# A nanobody against a DoxX family protein

The target is a DoxX family protein from Actinomycetes, and the sequence used here may be just one domain of it. The site is made of helices and adjoining loops, drawn mainly from two stretches of the chain.

Target sequence: MSGARGDRSVLGTAGRAVLRTAARGLTGWLFVEAGYAVVKEPGGRVDLAAGTLGTLRKVVPLPADDEALVKANGAAQLVAGATLALGILPRTSAAVLAASLLPTSVAGHPYWRIDDPAKRAAQKLQFQKNMAMLGGLLFAVIE

Starting nanobody: DVQLQASGGGSVQAGGSLRLSCVASQNLTAFLAFGWYRQVPGSQRERVALIQDRFIIYAGSVEGRFTISRDNAKNSIYLQMNNLKPEDSAVYYCRASNYRLYWGQGTQVTVSS

Here is the predicted structure of the unmutated complex.
Amino acid sequence: MSGARGDRSVLGTAGRAVLRTAARGLTGWLFVEAGYAVVKEPGGRVDLAAGTLGTLRKVVPLPADDEALVKANGAAQLVAGATLALGILPRTSAAVLAASLLPTSVAGHPYWRIDDPAKRAAQKLQFQKNMAMLGGLLFAVIE
Amino acid sequence: DVQLQASGGGSVQAGGSLRLSCVASQNLTAFLAFGWYRQVPGSQRERVALIQDRFIIYAGSVEGRFTISRDNAKNSIYLQMNNLKPEDSAVYYCRASNYRLYWGQGTQVTVSS
Repeated sequence: MSGARGDRSVLGTAGRAVLRTAARGLTGWLFVEAGYAVVKEPGGRVDLAAGTLGTLRKVVPLPADDEALVKANGAAQLVAGATLALGILPRTSAAVLAASLLPTSVAGHPYWRIDDPAKRAAQKLQFQKNMAMLGGLLFAVIE
Repeated sequence: DVQLQASGGGSVQAGGSLRLSCVASQNLTAFLAFGWYRQVPGSQRERVALIQDRFIIYAGSVEGRFTISRDNAKNSIYLQMNNLKPEDSAVYYCRASNYRLYWGQGTQVTVSS
């Protein structure tokens, strides 16, 4: 009698739990490491963000301190990455990460502004990988 | 391993012009942004200009007087400083960045009244 009922779905309840935990862990791991690195030492990310933050200031009242904003975004990724990995408010965590990832990608990988073909192609690939990750985060939000 | 060599500083009368140059040890395509900063003794470094391909930002105090540019063939970043004022006197530094920051050595600019 065992085994017949789950075969069509490929995964049973335990299998779904394992995959969900793995997806949350893998996704959270990236944002925890990236967020921590930004908080610890924002470095050249402040320069990369300058254009995007300038544009955002036209529609949102943001402080003038670009370094603080970059660190705050990194802290949001760190915290939301950790809560996602732990399964704490996972839909909210994913929404925060998605909201952070889009401006982070525009600021960090602005391939449309790059004239050198090789540099443009490399940055476009990084942007596309981030957009694929954004898609995954949006799936996590609607579940 | 990244080296930036800034030059072109000097003394000039108010209203004069100077052109600063910064030569990188690597192709400029290795970086995503370049900037010029200045520091007056007793103060923190302040950003004077930033260039990210065609996107450019200037400090308000220098807008319209300074122009940042780049020449990929010469691995060089320039700052053309026109209509110089005594308050522009400072040590000027170039900076290149990707996810790390790379500073050049300073070049002194002195503007006399």

All structures here are computed, and each effect comes from comparing predicted interfaces rather than from measurement. Numbering is sequential along each chain and follows no antibody scheme.

One stretch of the target runs from Pro42 to Gly51. Its Asp47 forms a salt bridge with the binder's Arg95 and hydrogen bonds with the binder's Tyr37 and Ser97. The other runs from Ala107 to Gln123 and includes the charged Arg113, Asp115, Asp116 and Lys119, facing the binder's CDR1 and CDR2 loops. Every mutation is in the binder, and each variant is built on and compared with the running best, initially the starting nanobody.

## CDR2 and neighboring CDR1

What does R54Q do? The binder's Arg54 only grazes the target's Trp112, Arg113 and Asp115. The mutation is predicted to impair binding and is dropped. Gln54 makes no lasting contact with the target. Arginine's reach and its positive charge near Asp115 may matter more than such light contact suggests.

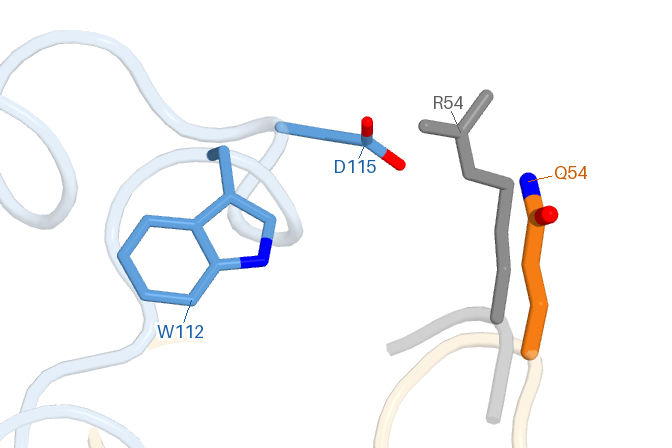
R54Q near the target's Trp112 and Asp115, with the old side chain gray, the new one orange and target residues blue. Only one of the repeated predictions is pictured each time, with dashes for its possible hydrogen bonds; a bond that most other predictions lack is treated as absent in the text.

How do L50M and I57L fare together? The binder's Leu50 rests against the target's Asp47, and its Ile57 against the target's Ala50. Predicted affinity falls, so neither is kept. Leu57 still meets Ala50, but Met50 leaves Asp47 for that same alanine, and the binder's Tyr99 loses its packing on the target's Arg45. Lost support around Asp47 is a plausible cause, though this variant cannot separate the mutations.

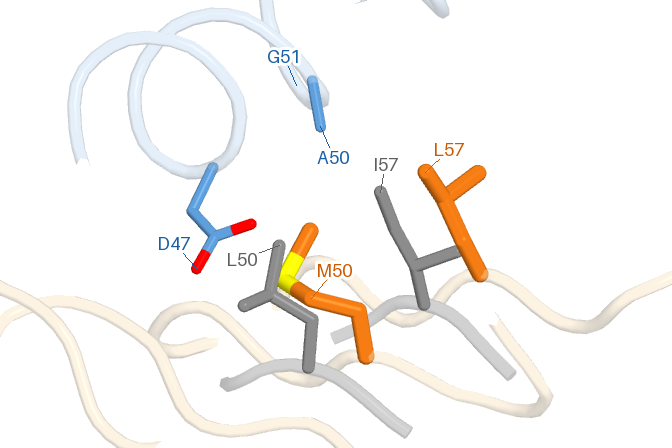
L50M and I57L beside the target's Asp47, Ala50 and Gly51.

What happens when F55Y adds a hydroxyl? The binder's Phe55 lies against the target's Gly51. Predicted binding is about the same, and the running best stands. Tyr55 keeps that contact while also packing against and hydrogen bonding to the target's Arg113, and the binder's Gln52 engages the target's Leu48. An exposed hydrogen bond may gain little because it replaces bonds to water.

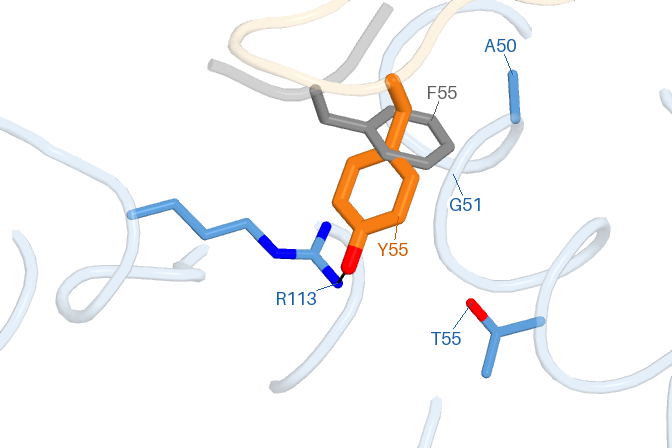
F55Y with the target's Ala50, Gly51, Thr55 and Arg113.

What is the effect of F31M in CDR1? The binder's Phe31 hydrogen bonds through its backbone to the target's Lys119. Predicted affinity holds steady, and the mutation is set aside. Met31 makes the same bond, which needs no particular side chain and probably explains the tolerance.

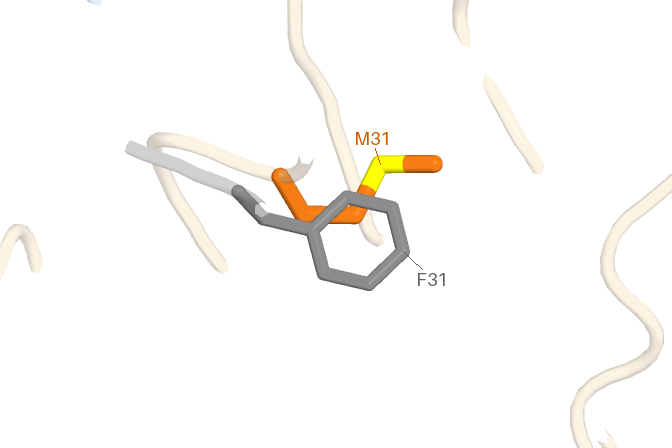
F31M, with no target residue near enough to be drawn.

What comes of pairing T29N with F55L? The binder's Thr29 brushes the target's Asp116 and Lys119, while its Phe55 sits on the target's Gly51. This variant is predicted to bind far more tightly and becomes the running best, carrying both mutations forward. Asn29 packs against Asp116 and Lys119, and Leu55 shifts to the target's Arg113. The binder's Asp53 gains a salt bridge to Lys119, its Arg54 settles against Arg113, and its Gln52 meets the target's Leu48. The two loops seem to fit this charged patch more closely, but neither mutation can be credited alone.

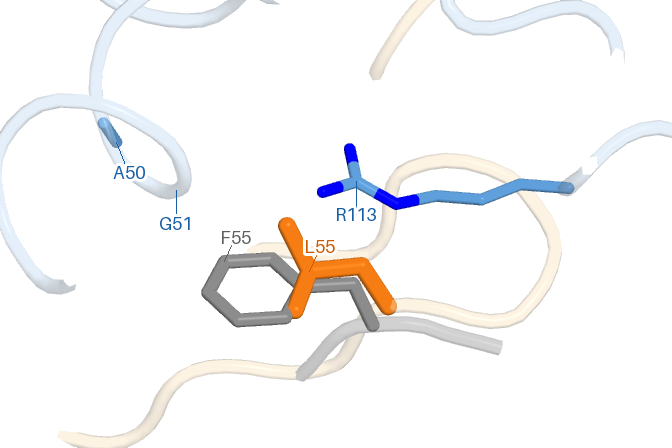
F55L with the target's Ala50, Gly51 and Arg113.

## CDR3 beside the target's glycines

How does the polar substitution L101Q fare? The binder's Leu101 packs against the target's Gly43 and Gly44. Predicted binding changes little, so leucine stays. Gln101 keeps only the Gly43 contact, while the binder's framework Arg47 gains a salt bridge to the target's Asp47. The changes may offset each other, or leucine's hydrophobic contact may simply be worth little.

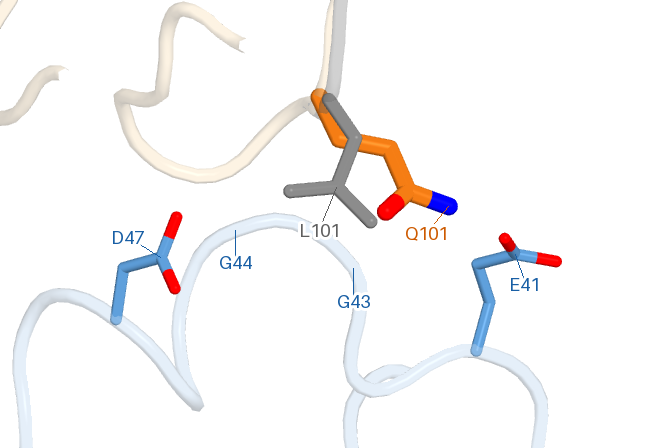
L101Q beside the target's Glu41, Gly43, Gly44 and Asp47.

What follows from reversing a charge with R100D? The binder's Arg100 skims the target's Gly44. Predicted affinity is essentially unchanged, and the running best remains. Asp100 is just as peripheral, although the binder's Tyr99 picks up contacts with the target's Leu48 and His109. With no charged partner in contact, the sign of this residue probably matters little.

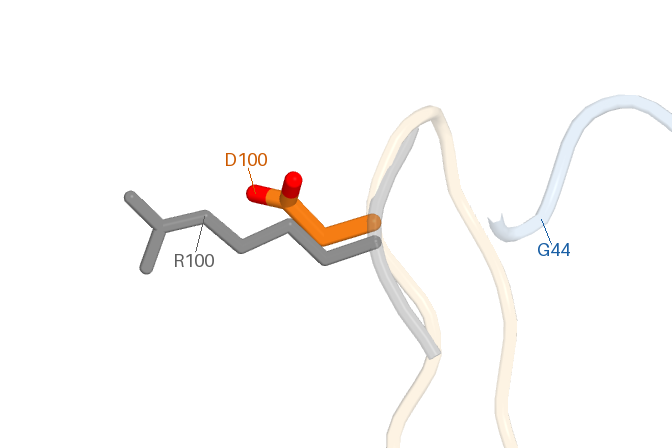
R100D next to the target's Gly44.

## The charged patch and Leu48 on the target

What does R54L do in the current setting? The binder's Arg54 now packs against the target's Arg113 and forms a salt bridge with the target's Asp115. The variant is predicted to bind more weakly and is discarded. Leu54 preserves the packing but cannot make the salt bridge. Together with the glutamine result, this suggests that a positive charge reaching Asp115 is useful.

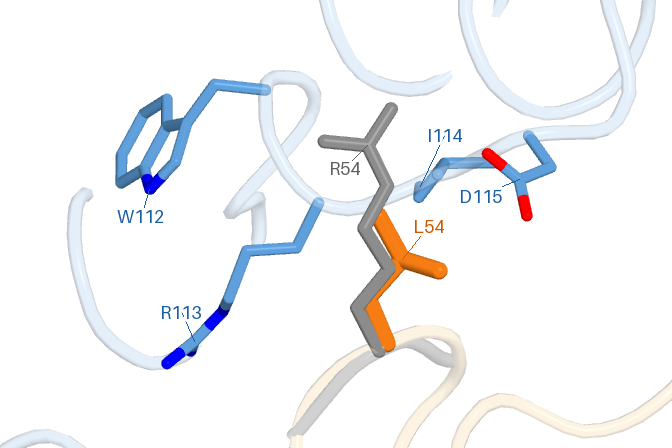
R54L with the target's Trp112, Arg113, Ile114 and Asp115.

How do two conservative mutations, L32I and R54K, fare together? The binder's Leu32 packs on the target's Leu48, and its Arg54 engages the target's Arg113 and Asp115. Predicted affinity falls sharply, and both are left behind. Ile32 still meets Leu48, but Lys54 only grazes Asp115. The binder's Asn29 also trades its packing on the target's Asp116 and Lys119 for a backbone hydrogen bond to Lys119. Lysine may be a poor substitute for arginine's longer, broader tip, and isoleucine's branching may disturb CDR1; their shares are unknown.

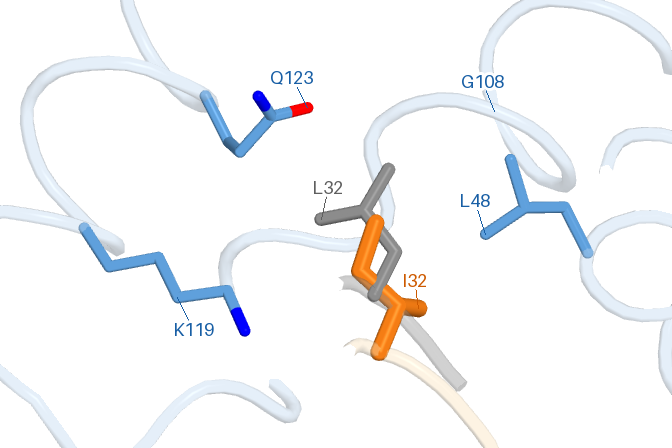
L32I with the target's Leu48, Gly108, Lys119 and Gln123.

## CDR3 near the target's Asp47

What happens when L101G removes a side chain altogether? The binder's Leu101 lies against the target's Gly43 and Gly44. The mutation is predicted to improve binding and joins T29N and F55L in the running best. Gly101 itself has only slight contact with those glycines. However, the binder's Arg95 gains a hydrogen bond to the Gly43 backbone, its Arg47 pairs with the target's Asp47, and its Leu32 reaches the target's Gln123.

Less bulk or a more flexible backbone may let the neighbors settle into place. The Arg47 salt bridge is unlikely to be the whole explanation, since it also appears with Gln101, which brings no predicted gain.

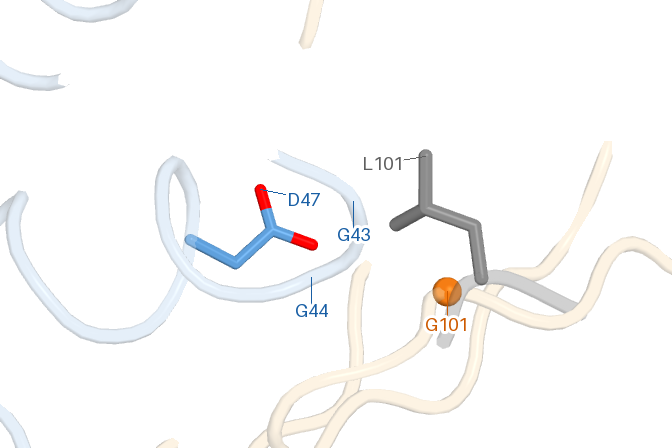
L101G beside the target's Gly43, Gly44 and Asp47.

## Side chains along CDR1 and CDR2

What is the effect of shortening a side chain with L32V? The binder's Leu32 now spans the target's Leu48 and Gln123. Predicted affinity drops, so leucine is retained. Val32 holds on to Leu48 but loses Gln123, and the binder's Asn29 comes away from the target's Asp116. Leucine's reach seems useful here. Valine also branches close to the backbone, as isoleucine does, and both appear in variants that loosen Asn29.

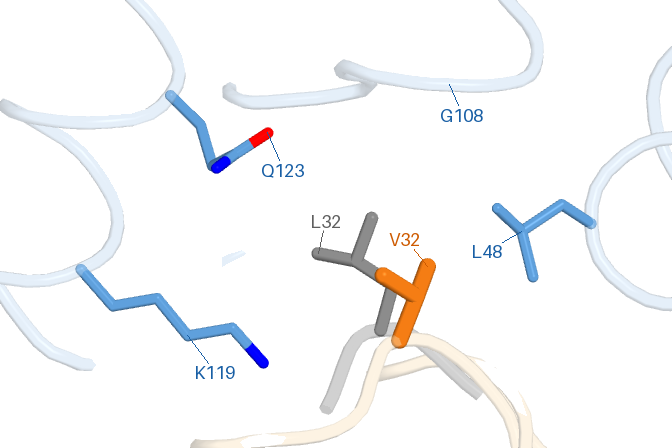
L32V with the target's Leu48, Gly108, Lys119 and Gln123.

What does I57L do alone? The binder's Ile57 packs on the target's Ala50. The variant is predicted to bind about as well as the running best and is not adopted. Leu57 makes the same contact, so either shape seems able to cover the alanine. This points toward L50M as the cause of the earlier pair's predicted loss, although the background has since changed.

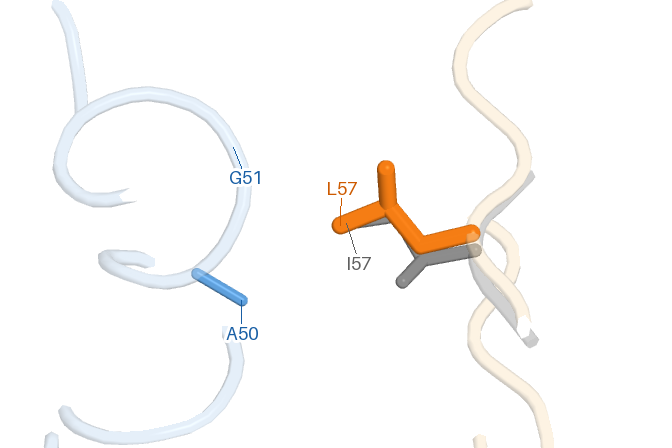
I57L against the target's Ala50 and Gly51.

How does D53L, exchanging a charge for a hydrophobic group, fare? The binder's Asp53 packs against the target's Arg113 and Ile114 and forms a salt bridge with the target's Lys119. The mutation is predicted to impair binding severely and is rejected. Leu53 keeps the packing and even adds the target's Pro110, but the salt bridge is gone. The binder's Asn29 also loses its packing on the target's Asp116 and Lys119, and its Leu32 leaves the target's Gln123. Aspartate probably holds Lys119 where CDR1 can fit around it, a role that extra packing does not replace.

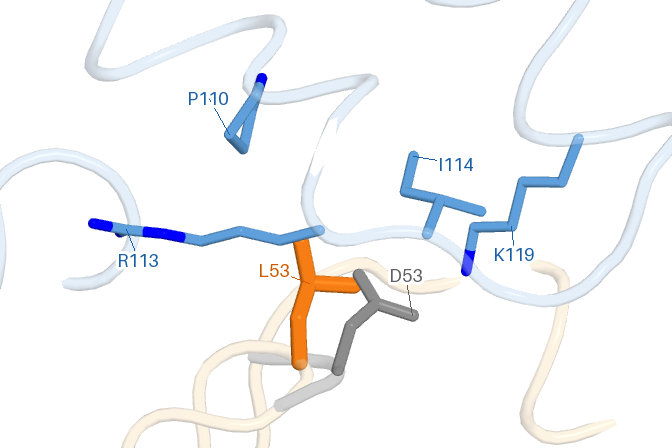
D53L among the target's Pro110, Arg113, Ile114 and Lys119.

## Positions across the three loops

What comes of introducing two aspartates, A30D and Y99D? The binder's Ala30 has no stable target contact, and its Tyr99 shares a backbone-to-backbone hydrogen bond with the target's Gly44. Predicted binding stays level, and neither mutation is kept. Asp30 remains out of contact, and Asp99 preserves the hydrogen bond. In this setting, position 99 appears to work mainly through its backbone.

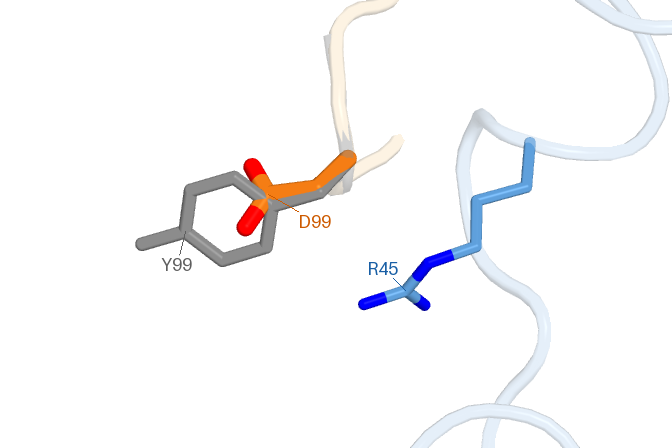
Y99D near the target's Arg45.

How does R100D behave now that glycine is its neighbor? The binder's Arg100 lightly touches the target's Gly43 and Gly44. Again predicted affinity hardly moves, and arginine stays. Asp100 makes similarly faint contact, while the binder's Tyr99 gains packing on the target's Arg45. The same result in two backgrounds supports reading position 100 as indifferent to charge.

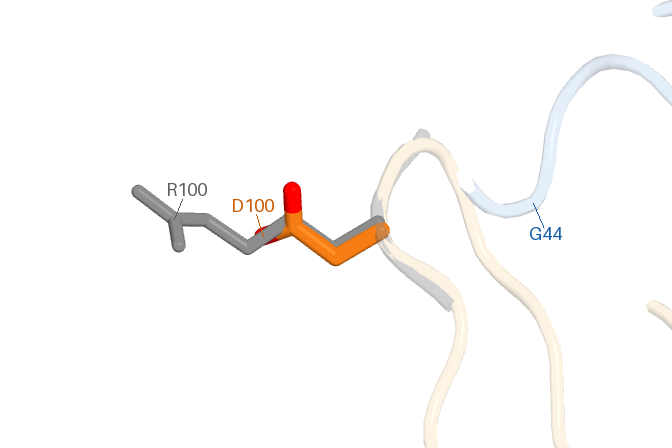
R100D beside the target's Gly44.

What does F34L do in CDR1? The binder's Phe34 makes no persistent contact with the target. Predicted binding is much the same, leaving the running best in place. Leu34 is also out of contact, though the binder's Ala33 and Ser97 gain packing on the target's Asp47, and its Gln52 hydrogen bonds to the backbone of the target's Leu48. The contacts do not explain why these additions bring no benefit.

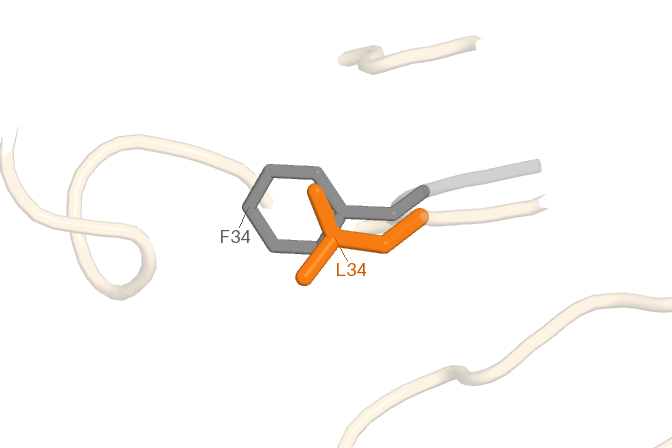
F34L, with no target residue close enough to show.

What happens when A30D and F34L are combined? Neither Ala30 nor Phe34 of the binder steadily touches the target. There is no clear change in predicted affinity, and the pair is set aside. Both new side chains stay clear of the target, while the binder's Ala33 meets the target's Asp47 and its Gln52 bonds to the backbone of Asp47 and Leu48. As with F34L alone, these indirect adjustments seem to count for little.

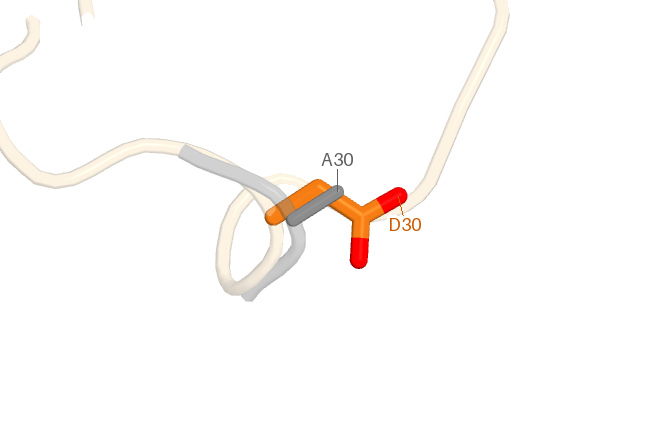
A30D, with no target residue within drawing range.

How does A30D fare alongside I57L? The binder's Ala30 is free of stable contacts, and its Ile57 rests on the target's Ala50. Predicted binding is comparable to that of the running best, which is retained. Asp30 finds no partner and Leu57 covers the same alanine, so the pair probably presents much the same surface to the target.

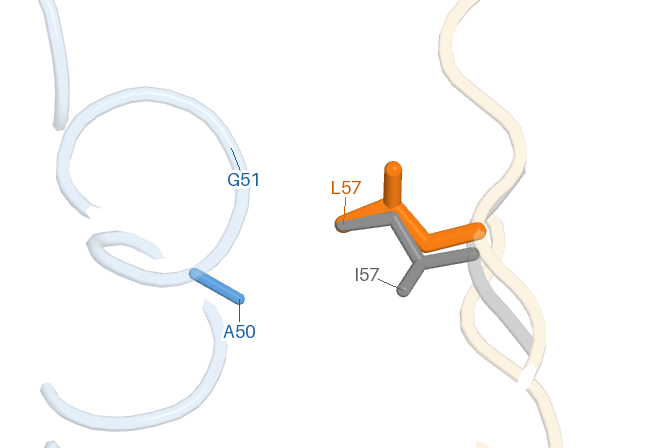
I57L beside the target's Ala50 and Gly51.

## The whole interface

The best design overall carries T29N, F55L and L101G. It is predicted to bind far more tightly than the starting nanobody, and its interface is modelled with confidence.

Final nanobody: DVQLQASGGGSVQAGGSLRLSCVASQNLNAFLAFGWYRQVPGSQRERVALIQDRLIIYAGSVEGRFTISRDNAKNSIYLQMNNLKPEDSAVYYCRASNYRGYWGQGTQVTVSS

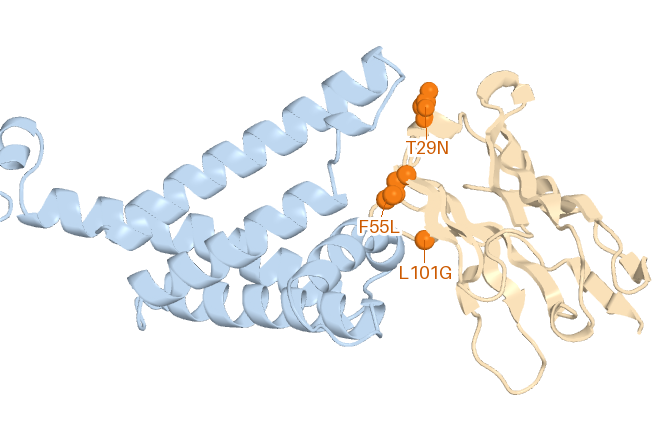
The whole final complex, with the target pale blue, the binder pale orange and the side chains that differ from the start as orange spheres.

At the target's charged patch, the predictions favor complementary charges in CDR2: aspartate at binder position 53 for the target's Lys119, and arginine at 54 for its Asp115. Asn29 and Leu55, favored as a pair, complete the binder's fit against this patch. Position 32 suits a leucine that reaches both Leu48 and Gln123 of the target.

The target's Asp47 is surrounded by the binder's Tyr37, Arg47, Arg95 and Ser97, polar partners that are present in the model but untested by mutation. Beside them, the predictions favor glycine at 101, probably to make room, and keeping leucine at 50. Isoleucine or leucine serves at 57. Binder positions 31 and 99 contribute backbone hydrogen bonds and, like 30, 34 and 100, tolerate the substitutions tried.

The predictions argue against trading the charges at 53 or 54 for hydrophobic packing, shortening Leu32, or assuming that lysine can stand in for Arg54. Above all, they favor a binder that keeps its salt bridges to the target's Lys119 and Asp115, with CDR1 seated closely beside them.